# Reading mutations in a nanobody against a thioredoxin family protein

The target is a thioredoxin family protein from Gammaproteobacteria.

Target sequence: MKKIRIYVRRGCHLCERLLEELMPLVRDQMLLDVVDIESRSEWKEKFKTQIPVVEYEGKFVCRYKLDVSAIRRILANLGES

Starting nanobody, numbered sequentially along its chain: EVQLVESGGGLVQPGGSLTLSCAASGFTFSFRAMAWYRQAPGKKRELVAGIYGSIPLYYMDSVKGRFTISRDNAKNSVYLQMNSLRAEDTAVYYCAAQERTRGGDEEAYDYWGQGTLVTVSS

The predicted pose of the binder on its target:
């Protein structure tokens, strides 16, 4: 099953709200790969306080607010490849 | 010292319900990944459900629609509501936590409870 990654940190309520919107869209089709940016210095430096960030297969999808159209395009392409 | 303590296990008839609780001390569950695992006699431990914050991230296929994972941050507790129980749900249920969330890898769980037994029998 394909994974979609979400970069978060402790104390980020915006991250939780984004996850609440994302989970029902991808349920049963994708796994949510939630990672805390403080787990690695490279993530901490790359993202700093500019989270949440949604990433798919190493490519940026959206940040702060969920881009529902982008998610639906990803889901539509899961059946083709 | 971090401790996870499960409770709420017991004997229940098929079709019945149980609520499992996992209380933490020594850290808070907020903004951390938590999971419920189970192990039936003679079987490998298996992931049942996972949660991050208040967001359920995973349910194993056989429990979808019957089990609900949730969190109460004020009580520093995670719950597993188990409905429509079946004989195959009989197992010792374990609560587990990641100190810092780093993906859904089962080996990433740092803290484990001692388990609570659920027996589903007519």
């Amino acid at each position: 099953m394909k994974k979609i990654r979400i970069y978060v940190r402790r104390g980020c309520h915006l991250c939780e709200r984004l996850l609440e919107e994302l989970m029902p869209l991808v349920r049963d089709q994708m796994l949510l790969d939630v990672v805390d940016i403080e787990s690695r210095s490279e993530w901490k430096e790359k993202f700093k306080t500019q989270i949440p960030v949604v990433e798919y297969e190493g490519k940026f999808v959206c940040r702060y607010k969920l881009d529902v159209s982008a998610i639906r395009r990803i889901l539509a392409n899961l059946g083709e490849s | 010292e971090v401790q996870l303590v499960e409770s709420g296990g017991g004997l229940v008839q098929p079709g019945g319900s149980l609520t499992l609780s996992c209380a933490a001390s020594g850290f808070t569950f907020s903004f951390r990944a938590m999971a419920w695992y189970r192990q039936a006699p003679g079987k490998k431990r298996e992931l049942v459900a996972g949660i991050y914050g208040s967001i359920p991230l995973y349910y194993m296929d056989s429990v979808k629609g019957r089990f609900t994972i949730s969190r109460d941050n004020a009580k520093n507790s995670v719950y597993l509501q188990m409905n429509s129980l079946r004989a195959e749900d009989t197992a010792v249920y374990y609560c587990a936590a990641q100190e810092r969330t780093r993906g859904g890898d089962e080996e990433a769980y740092d803290y484990w409870g001692q388990g609570t037994l659920v027996t589903v029998s007519s």

Every structure and outcome here is a computed prediction, not a measurement.

## Thr101 to Pro

For binding to the target, is Thr101 to Pro a predicted upgrade or downgrade? Neither; a sideways move. In the binder's CDR3 loop, Thr101 touches target Val34 and makes backbone hydrogen bonds with target Asp36 and Ser39. Proline keeps both bonds and shifts its packing to Val35 and Asp36, which may be why little changes. The starting design remains the template, the best design so far, on which each candidate is built.

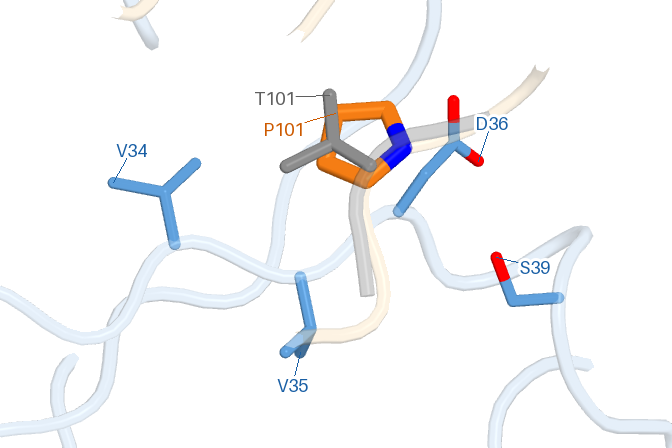
Thr101 to Pro beside target Val34, Val35, Asp36 and Ser39, with the old side chain gray, the new one orange and the target's residues blue. The close-ups each come from a single predicted structure, whose polar contacts are dashed; the description keeps to bonds found in a majority of the models.

## Arg32 to Ser, Thr101 to Ala, Gly103 to Thr

How would you rate Arg32 to Ser, Thr101 to Ala and Gly103 to Thr: helps, hurts, or neutral? The trio hurts predicted binding badly. In the template, CDR1's Arg32 sits near the similarly charged target Arg10, while CDR3's Gly103 grazes the target strand from Asp33 to Val35. The candidate cannot be placed reliably. Threonine might crowd that strand, or alanine might give up Thr101's packing, but neither is tested alone.

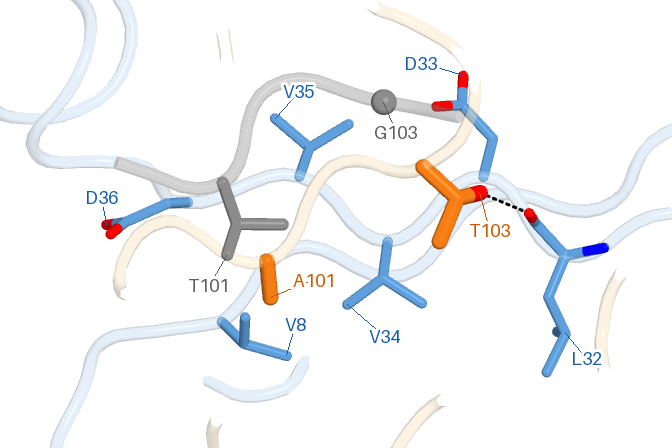
Thr101 to Ala and Gly103 to Thr, with target Val8 and Leu32 through Asp36.

## Tyr52 to Thr

With Tyr52 to Thr, would the binder lose grip on the target? Yes, its modelled grip would loosen sharply. Tyr52 in CDR2 rests against target Val8, Leu19 and Val34, a hydrophobic patch where strands meet a helix. No dependable complex emerges with threonine, which is probably too short to cover that patch.

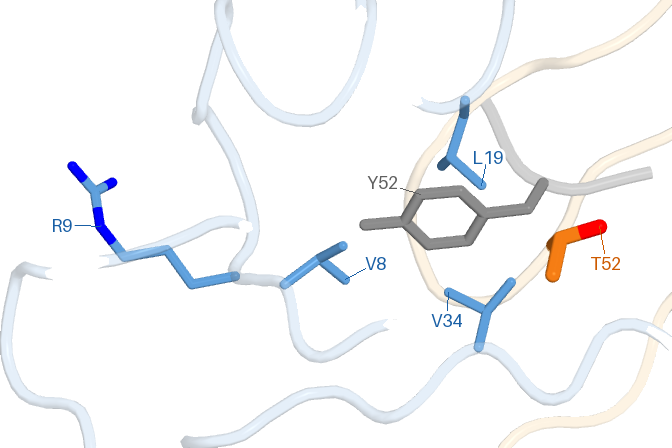
Tyr52 to Thr beside target Val8, Arg9, Leu19 and Val34.

## Ser54 to Asp

Is Ser54 to Asp likely to strengthen binding? No, it is predicted to weaken it. This CDR2 serine has no consistent partner on the target, and the candidate's placement is uncertain, so contacts do not explain the loss.

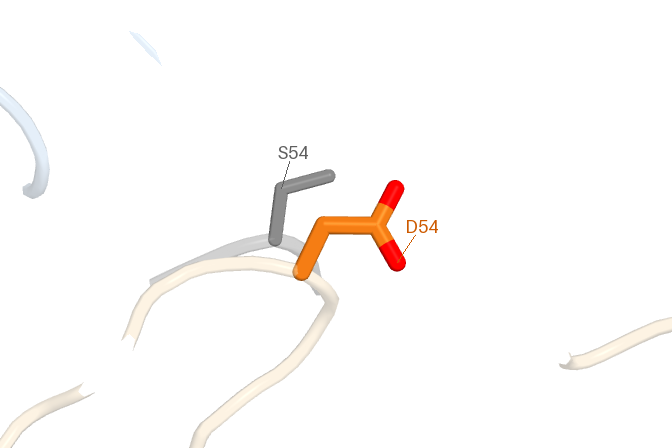
Ser54 to Asp, with no target residue near enough to draw.

## Arg32 to Glu, Leu57 to Tyr, Thr101 to Gln

Are Arg32 to Glu, Leu57 to Tyr and Thr101 to Gln expected to increase affinity? No; a large decrease is expected. Reversing the binder's charge near target Arg10 sounds attractive. However, the candidate also replaces CDR2's Leu57, which lies against target Leu32 and Val34, and lengthens residue 101 beside the same strand. The larger side chains may fit poorly, but with an unresolved binding position and combined mutations, the cause stays open.

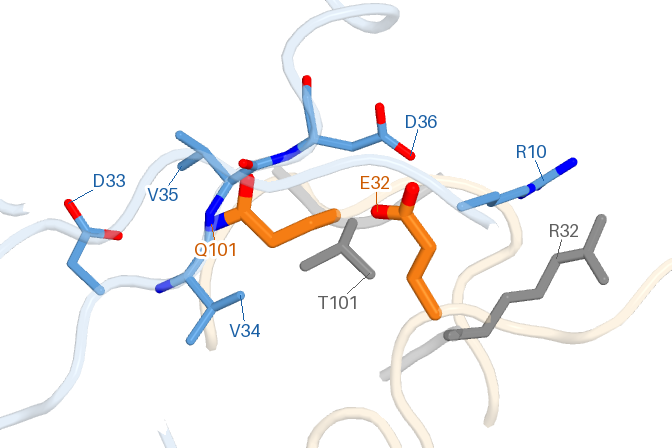
Thr101 to Gln and Arg32 to Glu, overlaid on the template's pose, with target Arg10 and Asp33 through Asp36.

## Gly104 to Leu

Is Gly104 to Leu an upgrade or a downgrade for predicted binding? A large upgrade. Glycine at this CDR3 position makes no lasting contact, whereas leucine reaches target Leu31. Elsewhere, binder Ile55 gains contact with target Glu16. Pairing the leucines plausibly buries more hydrophobic surface and extends the interface along the strand. This candidate becomes the template.

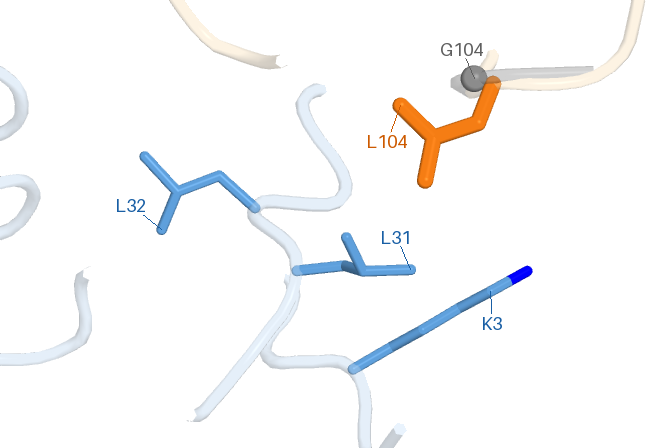
Gly104 to Leu beside target Lys3, Leu31 and Leu32.

## Thr101 to Pro alongside Leu104

With Leu104 in place, does Thr101 to Pro help, hurt, or stay neutral? It hurts predicted binding. Proline retains the hydrogen bonds to target Asp36 and Ser39 and even adds packing against Val35 and Asp36. But binder Gly103 loses its backbone hydrogen bond with target Val34, a cost that may outweigh the added contacts. The template keeps Thr101.

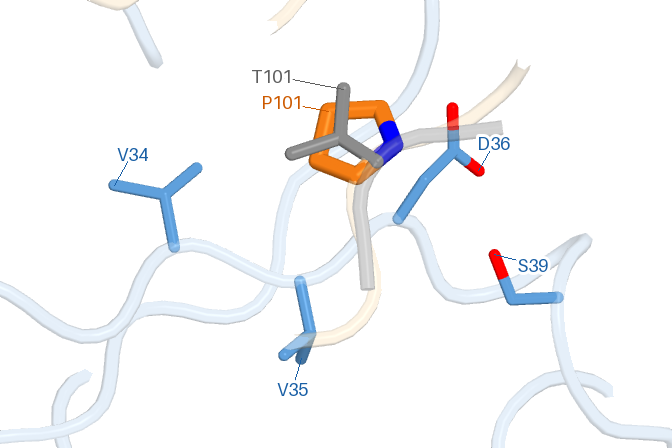
Thr101 to Pro with target Val34, Val35, Asp36 and Ser39.

## Gly53 to Leu, Tyr58 to Asn, Thr101 to Pro

Would Gly53 to Leu, Tyr58 to Asn and Thr101 to Pro together loosen the binder's grip? No, its predicted grip would tighten. In CDR2, Leu53 settles against target Glu16, which glycine only skimmed. Asn58 keeps tyrosine's contact with target Leu31 and adds Leu32, hydrogen bonding to its backbone. Pro101 preserves the backbone bonds, and binder Arg102 gains target Trp43, although binder Phe31 loses contacts.

Proline alone has just hurt this template, so the CDR2 changes may supply the gain, but none of the mutations can be credited individually. All three enter the template.

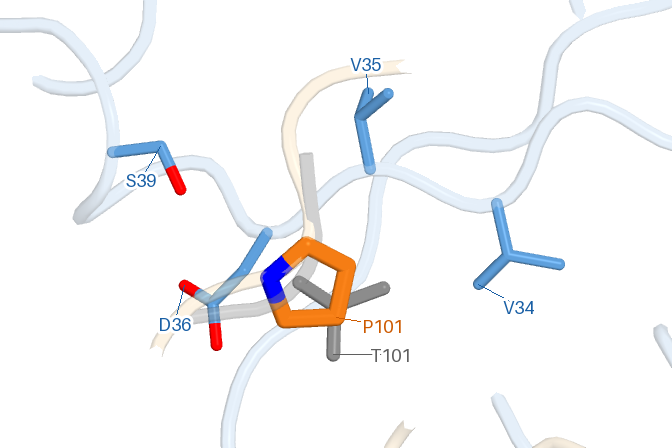
Thr101 to Pro near target Val34, Val35, Asp36 and Ser39.

## Tyr52 to Phe

Is Tyr52 to Phe likely to strengthen binding? No, predicted binding is much weaker. Without the hydroxyl, the ring still meets target Leu19 and Val34 but no longer reaches Val8. Binder Phe31 picks up contacts, while Arg100 loses a hydrogen bond to target Ser39 and Arg102 leaves target Trp43. Together with the threonine result, this suggests that the whole tyrosine helps seat the binder.

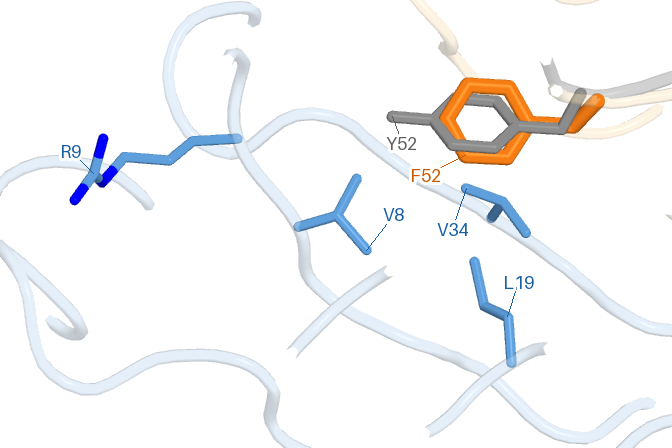
Tyr52 to Phe beside target Val8, Arg9, Leu19 and Val34.

## Arg102 to Ile

Is Arg102 to Ile expected to increase affinity? No; a steep decrease is expected. This CDR3 arginine lies against target Trp43, and its long, positively charged side chain suits an aromatic face. Short, branched isoleucine may be unable to reproduce that contact, though there is no trustworthy complex to confirm it.

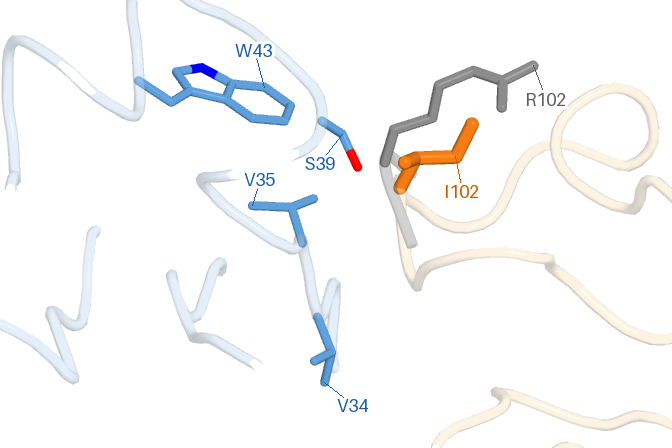
Arg102 to Ile with target Val34, Val35, Ser39 and Trp43.

## Ser30 to Thr, Glu99 to Ile, Leu104 to Glu

Do Ser30 to Thr, Glu99 to Ile and Leu104 to Glu make an upgrade or a downgrade? A large predicted downgrade. Ser30 in CDR1 and Glu99 in CDR3 only brush target Arg10, whereas Leu104 nestles against target Lys3, Leu31, Leu32 and Asp33. Glutamate there would bring charge to hydrophobic residues and could repel Asp33. That is only a suspicion, since the mutations come together and the candidate has no settled placement.

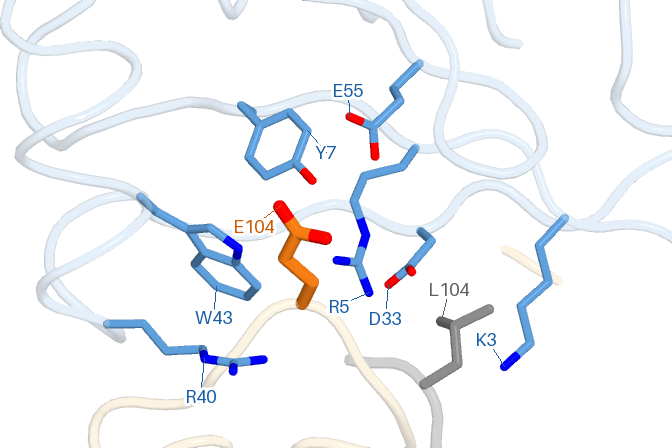
Leu104 to Glu, overlaid on the template's pose, with target residues including Lys3, Arg5, Tyr7 and Asp33.

## Arg100 to His, Gly103 to Asp

Would you rate Arg100 to His with Gly103 to Asp as helpful, harmful, or neutral? Very harmful to modelled binding. In the template's CDR3, Arg100 contacts target Glu38 and makes a backbone hydrogen bond with Ser39, while Gly103 lightly meets target Asp33 and Val35. The candidate's geometry is uncertain, but removing positive charge and adding negative charge plausibly suits this acidic stretch poorly.

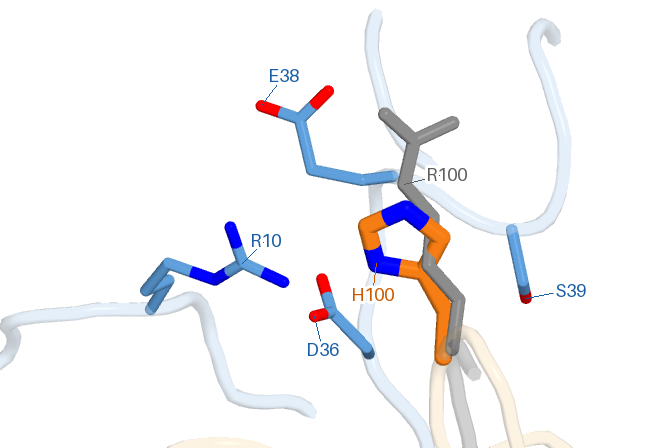
Arg100 to His beside target Arg10, Asp36, Glu38 and Ser39.

## Pro101 to Gly

If Pro101 to Gly were made, would the binder lose grip? Yes, its computed grip would loosen greatly. Pro101 holds the backbone hydrogen bonds with target Asp36 and Ser39, and the glycine candidate finds no convincing position. Proline and threonine both restrict the backbone more than glycine, so the loop may now be too flexible.

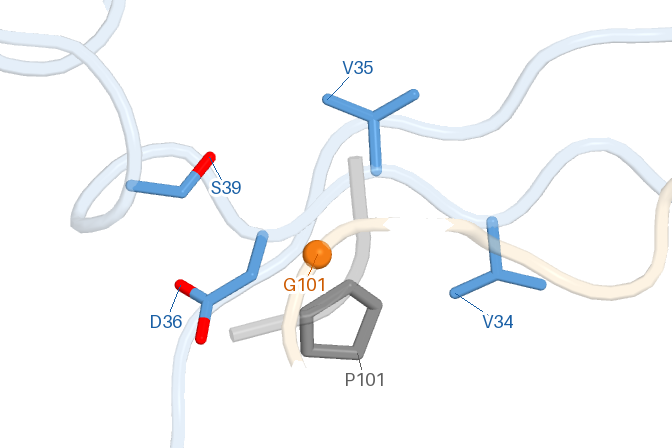
Pro101 to Gly with target Val34, Val35, Asp36 and Ser39.

## Ala33 to Leu

Is Ala33 to Leu likely to strengthen binding? Yes, stronger binding is predicted. Neither side chain at this CDR1 position steadily touches the target. Elsewhere, binder Arg100 gains a salt bridge with target Asp36, despite nearing the positive target Arg10, and binder Phe31 replaces Arg32 in packing against Arg10. The benefit is presumably indirect, perhaps from leucine supporting the loops. Leu33 joins the template.

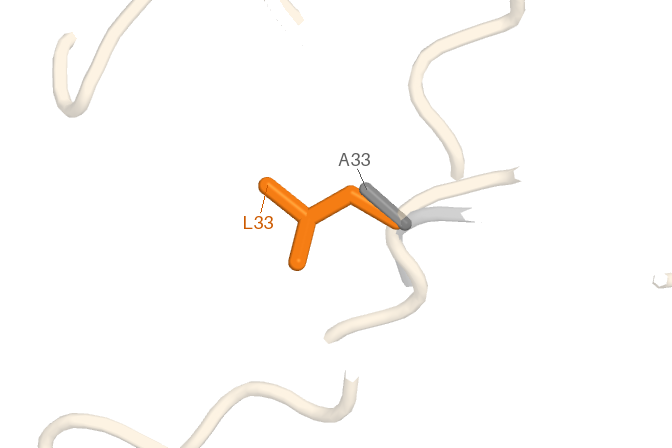
Ala33 to Leu, with no target residue close enough to show.

## Arg100 to Thr, Pro101 to His

Are Arg100 to Thr and Pro101 to His expected to raise affinity? No; a large drop is expected. His101 keeps the backbone bonds, and Thr100 hydrogen bonds to target Ser39. But the salt bridge to target Asp36 and the packing against target Arg10 and Glu38 disappear, and binder Arg102 loses target Trp43. Backbone bonding alone seems insufficient, though the two mutations' effects cannot be separated.

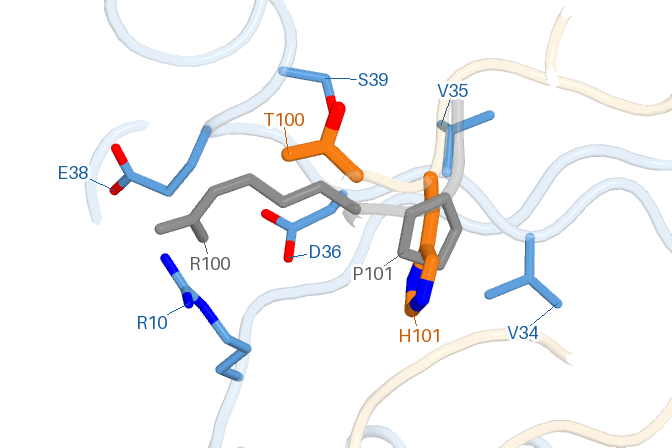
Arg100 to Thr and Pro101 to His, with target residues including Arg10, Asp36, Glu38 and Ser39.

## Phe31 to Ser, Arg32 to Ser

Is Phe31 to Ser with Arg32 to Ser an upgrade or a downgrade? A predicted upgrade. In CDR1, Phe31 leans on target Arg10 and Gly11; Ser31 keeps the Arg10 contact and adds a hydrogen bond to it. Ser32 has no regular partner but removes a positive charge near Arg10. Either change could help, and both pass into the template. Arg32 to Ser also appeared in an earlier, much poorer candidate, so a losing combination need not rule out its members.

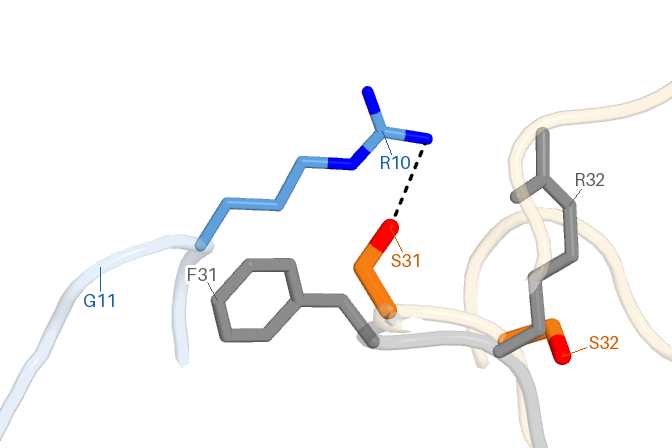
Phe31 to Ser and Arg32 to Ser beside target Arg10 and Gly11.

## Leu104 to Trp

Does Leu104 to Trp help, hurt, or make no difference? It hurts predicted binding severely. Tryptophan gains a hydrogen bond to the backbone of target Leu32 but gives up leucine's packing against target Lys3, Leu31 and Asp33. The binder's framework residue Lys64 also loses its hydrogen bond to target Arg27. The broad, rigid ring probably cannot fit where leucine does.

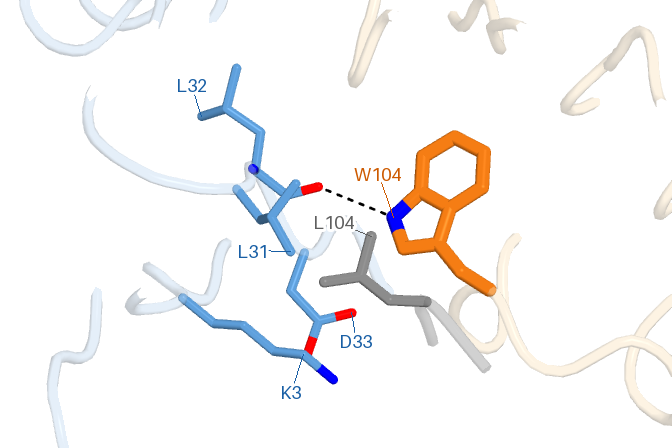
Leu104 to Trp with target Lys3, Leu31, Leu32 and Asp33.

## Ile55 to Tyr, Gly103 to Trp, Leu104 to Asp

Would Ile55 to Tyr, Gly103 to Trp and Leu104 to Asp cost the binder grip? Yes, its predicted grip would be far looser. CDR2's Ile55 lies along the target helix at Glu16, Leu19, Glu20 and Met23. Tyrosine could crowd that helix, Trp103 could crowd the target strand, and Asp104 could repel target Asp33. The complex is too uncertain to distinguish these possibilities, and the template stands.

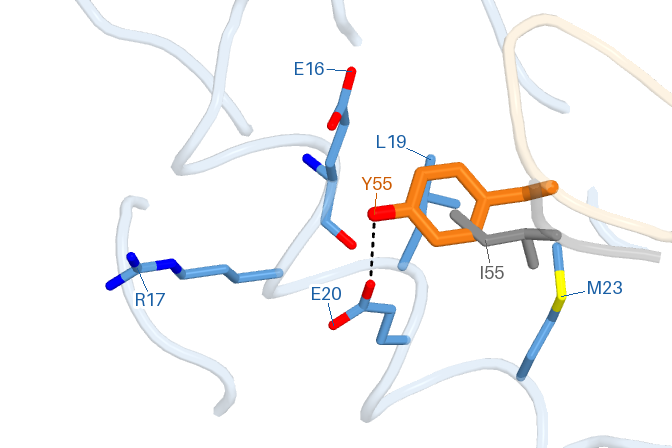
Ile55 to Tyr beside target Glu16, Arg17, Leu19, Glu20 and Met23.

## What this target wants from a binder

The best design carries Phe31 to Ser, Arg32 to Ser, Ala33 to Leu, Gly53 to Leu, Tyr58 to Asn, Thr101 to Pro and Gly104 to Leu. It ranks far above the start, with a confidently predicted interface.

Its sequence: EVQLVESGGGLVQPGGSLTLSCAASGFTFSSSLMAWYRQAPGKKRELVAGIYLSIPLNYMDSVKGRFTISRDNAKNSVYLQMNSLRAEDTAVYYCAAQERPRGLDEEAYDYWGQGTLVTVSS

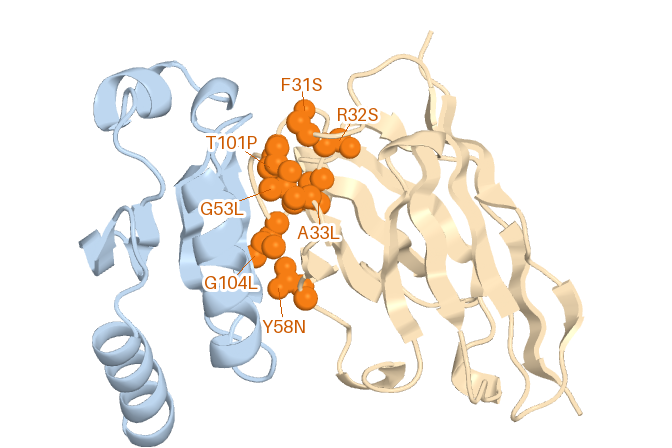
The whole final complex, with the target pale blue, the binder pale orange and side chains that differ from the start as orange spheres.

The predictions favor well-fitted packing over the target's strands and neighboring helix: tyrosine at binder position 52 against Val8, Leu19 and Val34, and leucine at 104 against Lys3, Leu31 and Asp33. Aliphatic residues at 53, 55 and 57 extend this surface, and Asn58 bonds to the target backbone, though none of these is tested alone.

In CDR3, they favor arginine at 100 for target Asp36 and Glu38, arginine at 102 for target Trp43, and proline or threonine, depending on context, for the backbone bonds at 101. In CDR1, they favor small, neutral polar residues at 31 and 32 near target Arg10, with leucine at 33.

They disfavor trimming binder Tyr52, even by its hydroxyl, as well as aspartate at 54, glycine at 101, isoleucine at 102 and tryptophan at 104. Replacing Arg100, enlarging Gly103 or making 104 acidic also looks risky, although that evidence comes only from combined mutations.